Student: The target is PurS, a subunit of phosphoribosylformylglycinamidine synthase, from Verrucomicrobiota. Its sequence is: MIRAKLLILPKTGVFDPQGETLRRALIQQGLVETQSVRVGKEIVIELQDADEERLKKKVEEVAKNFLANPVIEQYEIQWERKEQ

The starting design is a 93-residue minibinder: NNGLGVVPINDGISVPYDSSKYDEFERKFLQVMILYVLVISEAVKEGNVAKTERHLNAAQDLYELHKGEFSKLFRKLLIKIFKNLEKELKKMQ

Here is the predicted structure of the unmutated complex.
């Protein structure tokens, strides 16, 4: 089994309301050194074994063209495979 | 610095606003919402129902998470924007 972990975060420089609310809350909790917080999503895709090169191209296409908002978000993909 | 603007929804459809009536958090939030509308409107023009719905839902979820931090006036603006986008989505279906 092949797993793709897609981490989607706000682009640097784009206002993140969730991050700002958490920044203020963390300071109130005593983490006064908090300068910024970004809040994102991790999408975990479990894939049947197939041609890895084709899967990587397709997942990249879907991440860029469908899953992420290309105006305000950035993403990275981490690939994992079953250990044997 | 003028407060007047519009949120373009689709050809011939826009939602006017006066940002001078909003606080700093609301104005920044509005700027993010305008960027969401840009992507949603592009998906509408492409006829891509799934992409339109995905990003409209994401924008609405973000609003719901923060709506308690907004004035009544600002909530009315965002609700009007969402109503117009929902009408566009219904036309596609």
């Amino acid at each position: 089994m092949i797993r793709a972990k897609l981490l989607i975060l706000p682009k640097t420089g784009v206002f993140d309301p969730q991050g700002e609310t958490l920044r203020r809350a963390l300071i109130q909790q005593g983490l006064v050194e908090t300068q910024s917080v970004r809040v994102g999503k991790e999408i975990v895709i479990e894939l049947q074994d197939a041609d890895e090169e084709r899967l990587k191209k397709k997942v990249e296409e879907v991440a860029k063209n469908f899953l992420a908002n290309p105006v305000i978000e950035q993403y990275e993909i981490q690939w994992e495979r079953k250990e044997q | 610095n003028n407060g007047l603007g519009v949120v373009p929804i689709n050809d011939g459809i826009s939602v006017p606003y006066d940002s001078s009536k909003y606080d700093e958090f609301e104005r920044k939030f509005l700027q993010v919402m305008i960027l969401y509308v840009l992507v949603i409107s592009e998906a509408v023009k492409e006829g891509n129902v799934a992409k339109t719905e995905r990003h409209l839902n994401a924008a609405q979820d973000l609003y719901e998470l923060h709506k308690g931090e907004f004035s009544k006036l600002f909530r009315k603006l965002l609700i009007k924007i969402f109503k117009n986008l929902e009408k566009e989505l219904k036309k596609m279906q």

Where does it sit?

Tutor: Two binder helices cover a site that includes target F15, P17 and Q18, the strand residue K41, and a helix and loop running from N65 to I72. All structures and changes in binding here are predictions, not measurements.

Student: What does F25→W + F29→Y do in the binder's first helix?

Tutor: Predicted binding is essentially unchanged, so the starting design remains the incumbent, the best so far, on which each mutant is built. Position 25 still lies against target F15 and P17, and position 29 against P17. Tryptophan also reaches target E20, to no evident benefit.

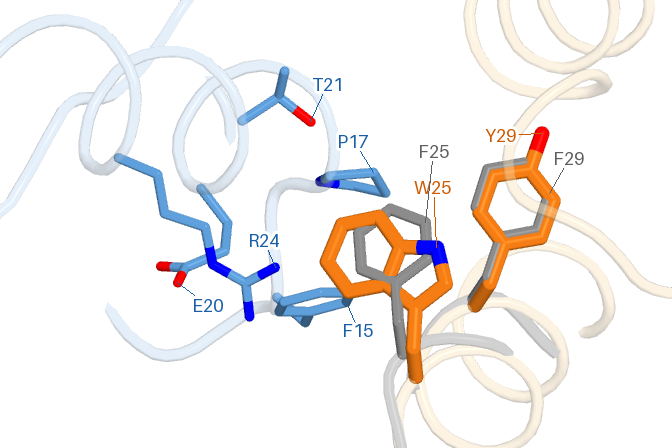
F25→W + F29→Y near target F15, P17 and E20, with old side chains gray, new ones orange and target residues blue. Dashes in these pictures mark polar contacts in a single prediction; a bond that most other predictions lack is treated as absent in the text.

Student: And F25→Q?

Tutor: Predicted binding is reduced. Phenylalanine rests on target F15 and P17, whereas glutamine only grazes F15 and R24. This nonpolar patch seems to prefer a ring to a flexible amide.

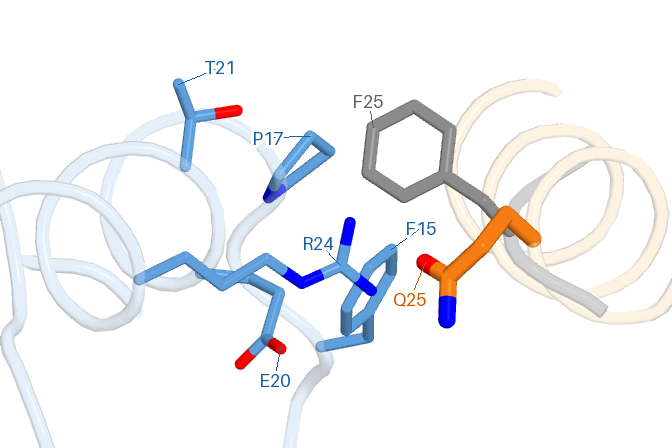
F25→Q beside target F15, P17 and R24.

Student: What about F25→Q + R54→P?

Tutor: Predicted binding is greatly reduced, and the binder cannot be placed reliably. Besides the ring at 25, it gives up an arginine that hydrogen-bonds to the backbone of target F66 and L67. Proline may also disrupt the second helix.

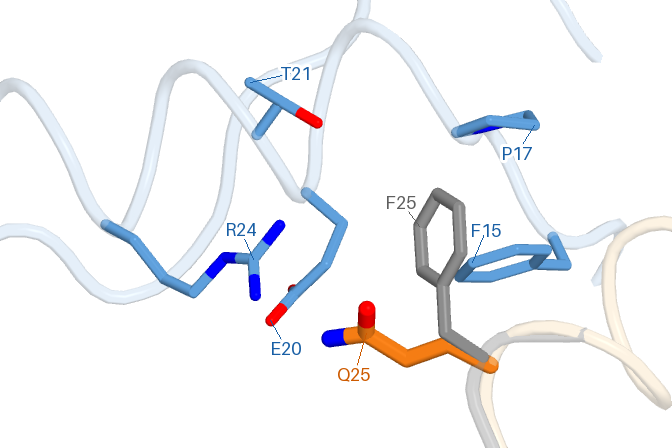
F25→Q, laid onto the earlier design's pose, near target F15 and P17.

Student: How does V32→N + R54→Y fare?

Tutor: Predicted binding is improved, and this mutant becomes the incumbent. In the first helix, valine merely touches target F15, while asparagine hydrogen-bonds to its backbone. Tyrosine keeps arginine's contacts with target F66 and L67, but trades the F66 backbone bond for one to target K41. Binder L62 gains target P17, while L38 and V39 lose target V71. Either new hydrogen bond could help, but the pair cannot tell us which.

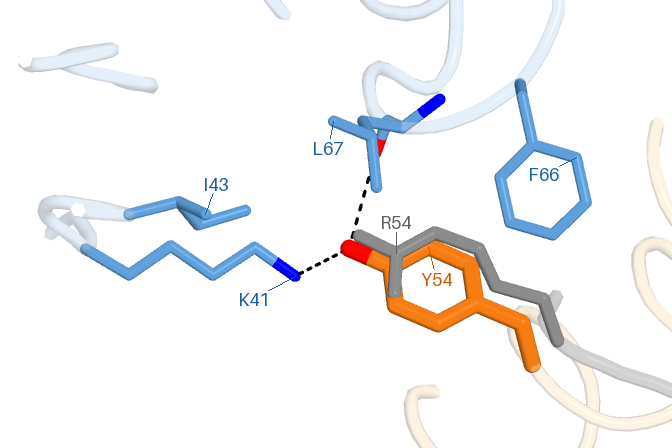
R54→Y among target K41, I43, F66 and L67.

Student: What happens with N32→D?

Tutor: It reduces predicted binding. Aspartate still touches target F15 but loses the backbone hydrogen bond. The two side chains are similar in shape, so asparagine's ability to donate that bond probably matters.

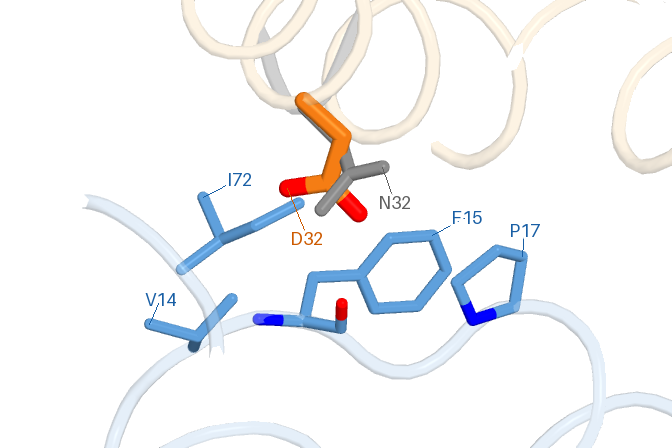
N32→D near target V14, F15 and P17.

Student: And K51→R, in the second helix?

Tutor: Predicted binding stays about the same, so it is not kept. Both long, positive side chains bond to the backbone of target N65 and lie against F66. Binder V39 regains target V71 without apparent effect.

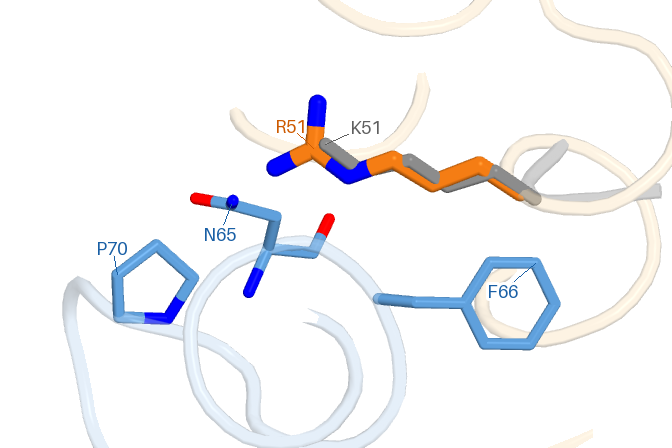
K51→R beside target N65, F66 and P70.

Student: What does P16→E do?

Tutor: It leaves predicted binding unchanged. This position is on a binder strand, where neither residue makes lasting contact with the target.

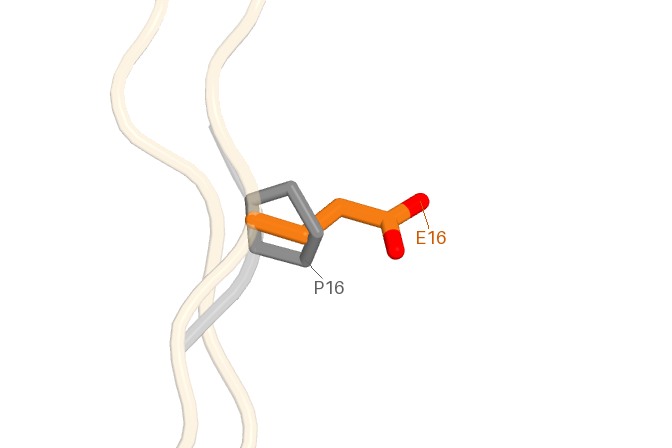
P16→E, with no target residue close enough to draw.

Student: How about Y54→K?

Tutor: Predicted binding is reduced. Lysine preserves the contacts with target F66 and L67, but replaces the hydrogen bond to target K41 with a nearby like charge. Repulsion and the lost bond are plausible causes, and tyrosine stays.

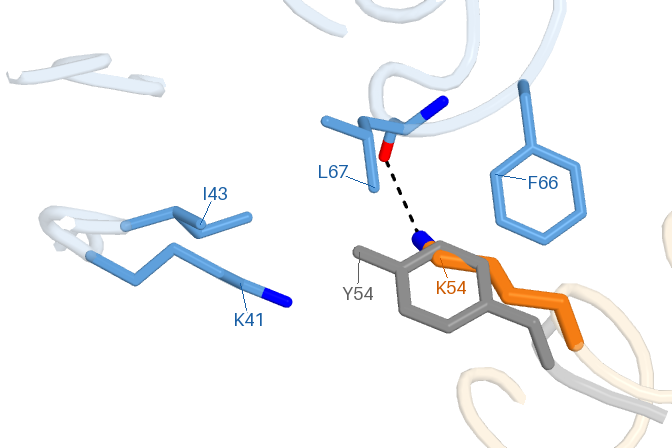
Y54→K near target K41, F66 and L67.

Student: And F25→Y + E69→K?

Tutor: Together they reduce predicted binding. Tyrosine keeps target F15 but loses P17, which binder L62 also loses. In the second helix, position 69 hydrogen-bonds to target T21 with either side chain. Poorer cover of P17 or the charge reversal could be responsible.

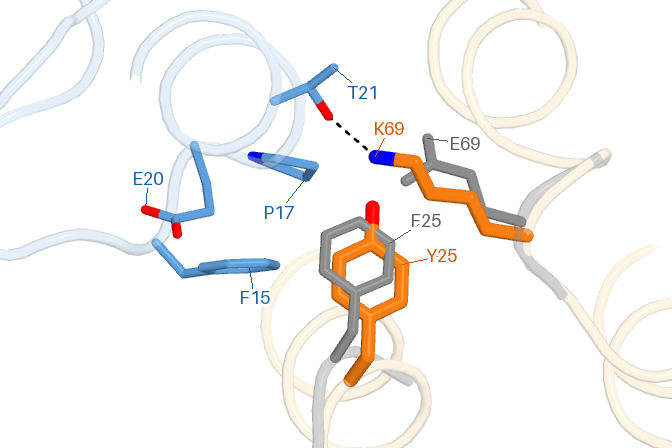
F25→Y + E69→K with target F15, P17, E20 and T21.

Student: What comes of Q31→E + K51→R?

Tutor: Predicted binding is about level with the incumbent's. Position 31, in the first helix, has no persistent target partner before or after, and arginine again does lysine's job. Binder V39 picks up target P70 and V71, but neither substitution is carried forward.

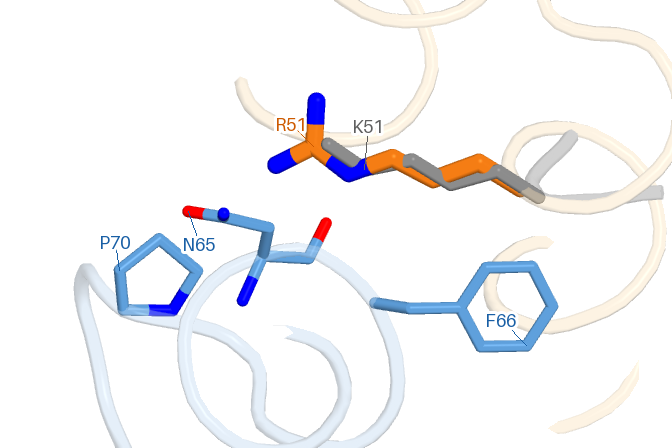
K51→R with target N65, F66 and P70.

Student: What about H55→L?

Tutor: Here predicted binding is reduced. From the second helix, histidine bonds to the backbone of target F66 and rests against N69. Leucine cannot make that bond and only brushes F66. Binder L62 also loses target P17, and V39's gains at target P70 and V71 do not compensate. The polar ring appears to suit this spot.

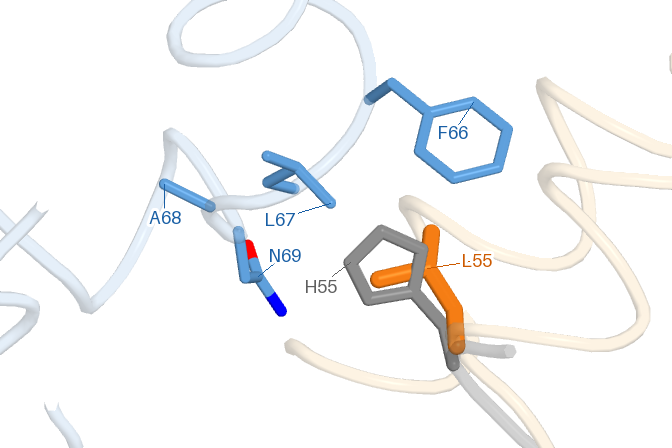
H55→L near target F66, L67, A68 and N69.

Student: And F25→P + L62→F?

Tutor: Predicted binding is sharply reduced, with no dependable arrangement of the complex. In the incumbent, F25 covers target F15 and P17, and L62 meets target P17 and Q18 from the second helix. Proline may distort the first helix, and phenylalanine may crowd the interface, but their effects cannot be separated.

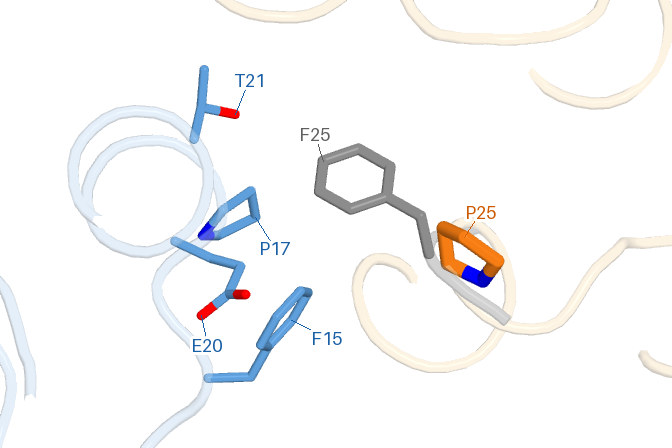
F25→P near target F15, P17, E20 and T21.

Student: How does K51→R + H66→L do?

Tutor: It improves predicted binding, and both substitutions enter the incumbent. Arginine keeps lysine's contacts. Leucine, in the second helix, lies against target P17 and Q18 as histidine does, though without the bond to Q18's backbone. Elsewhere, binder F25 gains target E20 and V39 gains target V71, while binder L62 loses target P17 and E69 loses its bond to target T21.

Because K51→R alone makes little difference, H66→L is the likely contributor, alone or together with it. A nonpolar side chain may fit better against the target's proline ring.

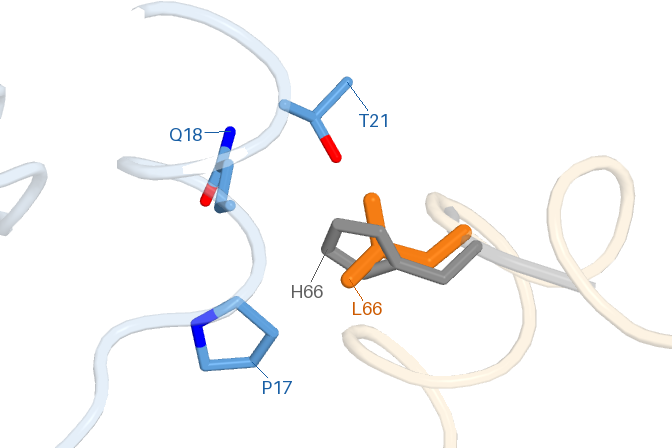
H66→L beside target P17, Q18 and T21.

Student: What about V39→F + R51→Q?

Tutor: Predicted binding is greatly reduced. Valine, in the first helix, touches target N69, P70 and V71, and phenylalanine keeps N69 and P70. Glutamine retains arginine's contacts. Such small differences do not explain so large a drop, though bulk at 39 or lost charge at 51 might.

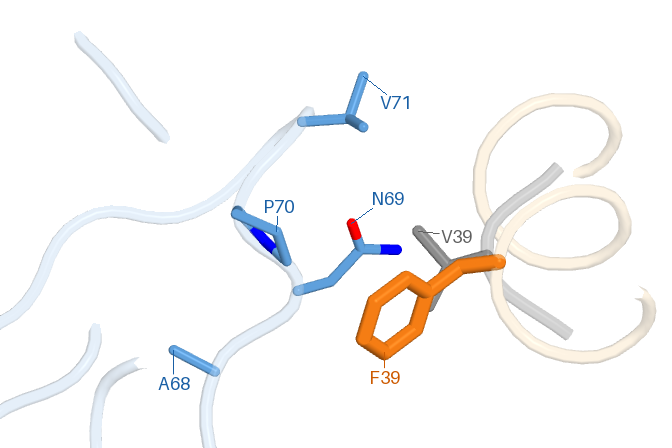
V39→F beside target N69, P70 and V71.

Student: And F29→L + Y36→L?

Tutor: This pair reduces predicted binding. The leucines still reach target P17 and I72, respectively, but binder V39 loses target V71 and binder L66 loses target Q18. One or both rings may help seat the first helix by offering a broader surface.

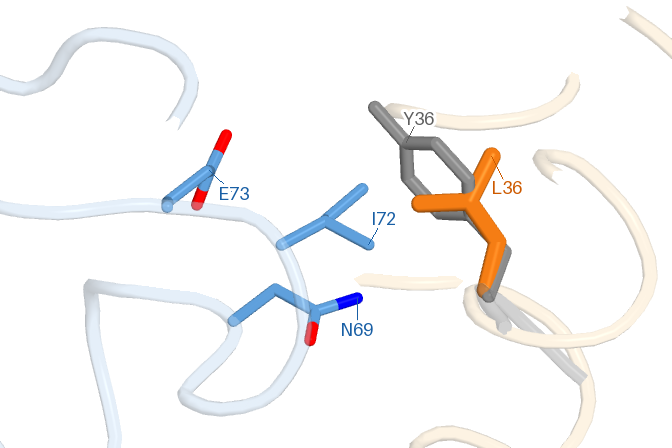
Y36→L near target N69, I72 and E73.

Student: What happens with R51→K + Y54→R?

Tutor: Predicted binding is reduced. Position 51 keeps its contacts, while arginine at 54 holds target F66 and L67 but loses the bond to K41. Since lysine and arginine behave alike at 51 in earlier mutants, suspicion falls on 54, consistent with Y54→K.

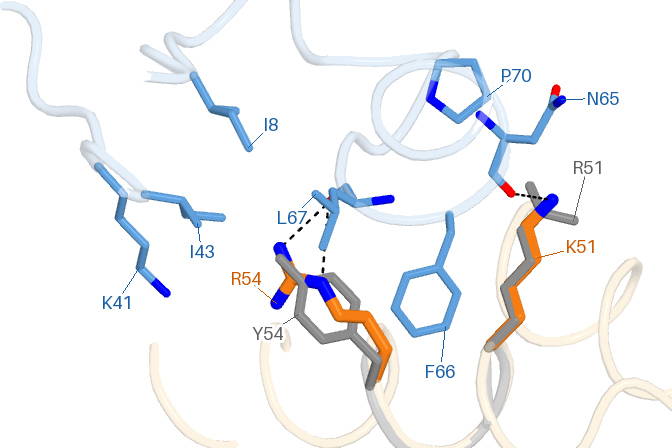
R51→K + Y54→R with target K41, N65, F66 and L67.

Student: And P16→E on this incumbent?

Tutor: Again, predicted binding is unchanged. Position 16 still has no steady partner, and a new contact between binder N32 and target P17 brings no clear advantage.

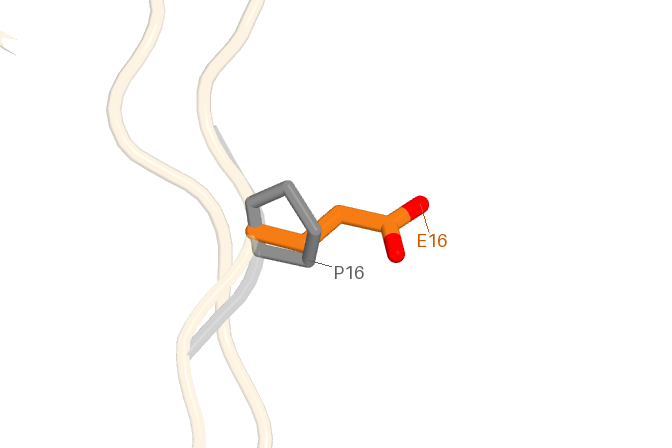
P16→E, with no target residue within drawing range.

Student: What does R51→N do?

Tutor: It reduces predicted binding. Asparagine still bonds to the backbone of target N65 and touches F66, so the contacts offer no explanation. Length or positive charge, which lysine and arginine share, may matter.

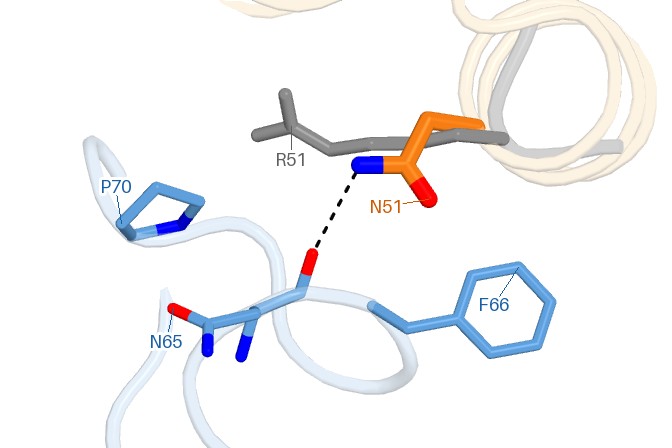
R51→N beside target N65, F66 and P70.

Student: How about L35→G?

Tutor: Predicted binding is greatly improved, making this the incumbent. Leucine, in the first helix, rests on target V71 and I72. Glycine gives that up, but its backbone hydrogen-bonds to target N69. Binder N32, L38 and L66 gain target P17, V71 and T21, respectively, while V39 loses V71. Glycine usually costs helix stability, but removing the side chain may let this helix settle closer to the target loop.

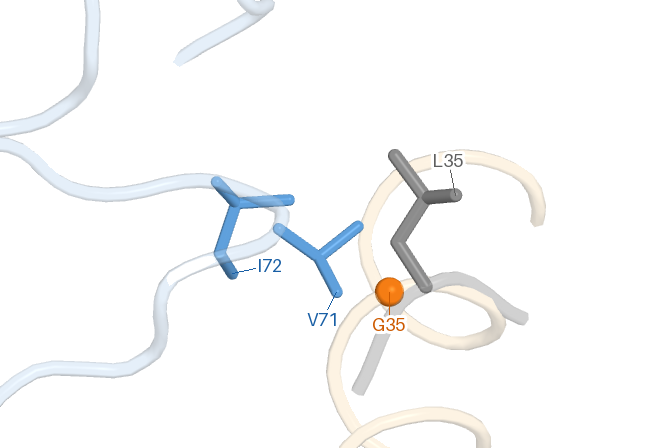
L35→G beside target V71 and I72.

Student: Which design is best overall?

Tutor: The one carrying V32→N + L35→G + K51→R + R54→Y + H66→L, whose predicted binding is greatly improved over the start: NNGLGVVPINDGISVPYDSSKYDEFERKFLQNMIGYVLVISEAVKEGNVARTEYHLNAAQDLYELLKGEFSKLFRKLLIKIFKNLEKELKKMQ

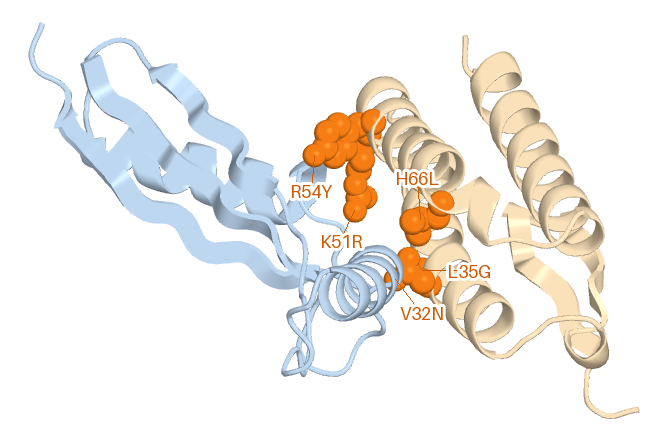
The final complex, with the target pale blue, the binder pale orange and side chains that differ from the start as orange spheres.

Student: So what does this target want from a binder?

Tutor: On the first helix, the predictions favor an aromatic ring at 25 over target F15 and P17, asparagine at 32 to bond with F15's backbone, and glycine at 35 beside target N69. Rings at 29 and 36 and valine at 39 seem worth keeping, though that evidence comes from paired substitutions.

On the second helix, they favor a long, positive side chain at 51 by target N65, tyrosine at 54 reaching target K41, histidine at 55 bonding to the backbone of target F66, and probably leucine at 66 against target P17 and Q18.

They argue against positive charge at 54, glutamine at 25, and side chains that forfeit the hydrogen bonds at 32 or 55. Proline in either helix also looks best avoided, although it appears only alongside other substitutions.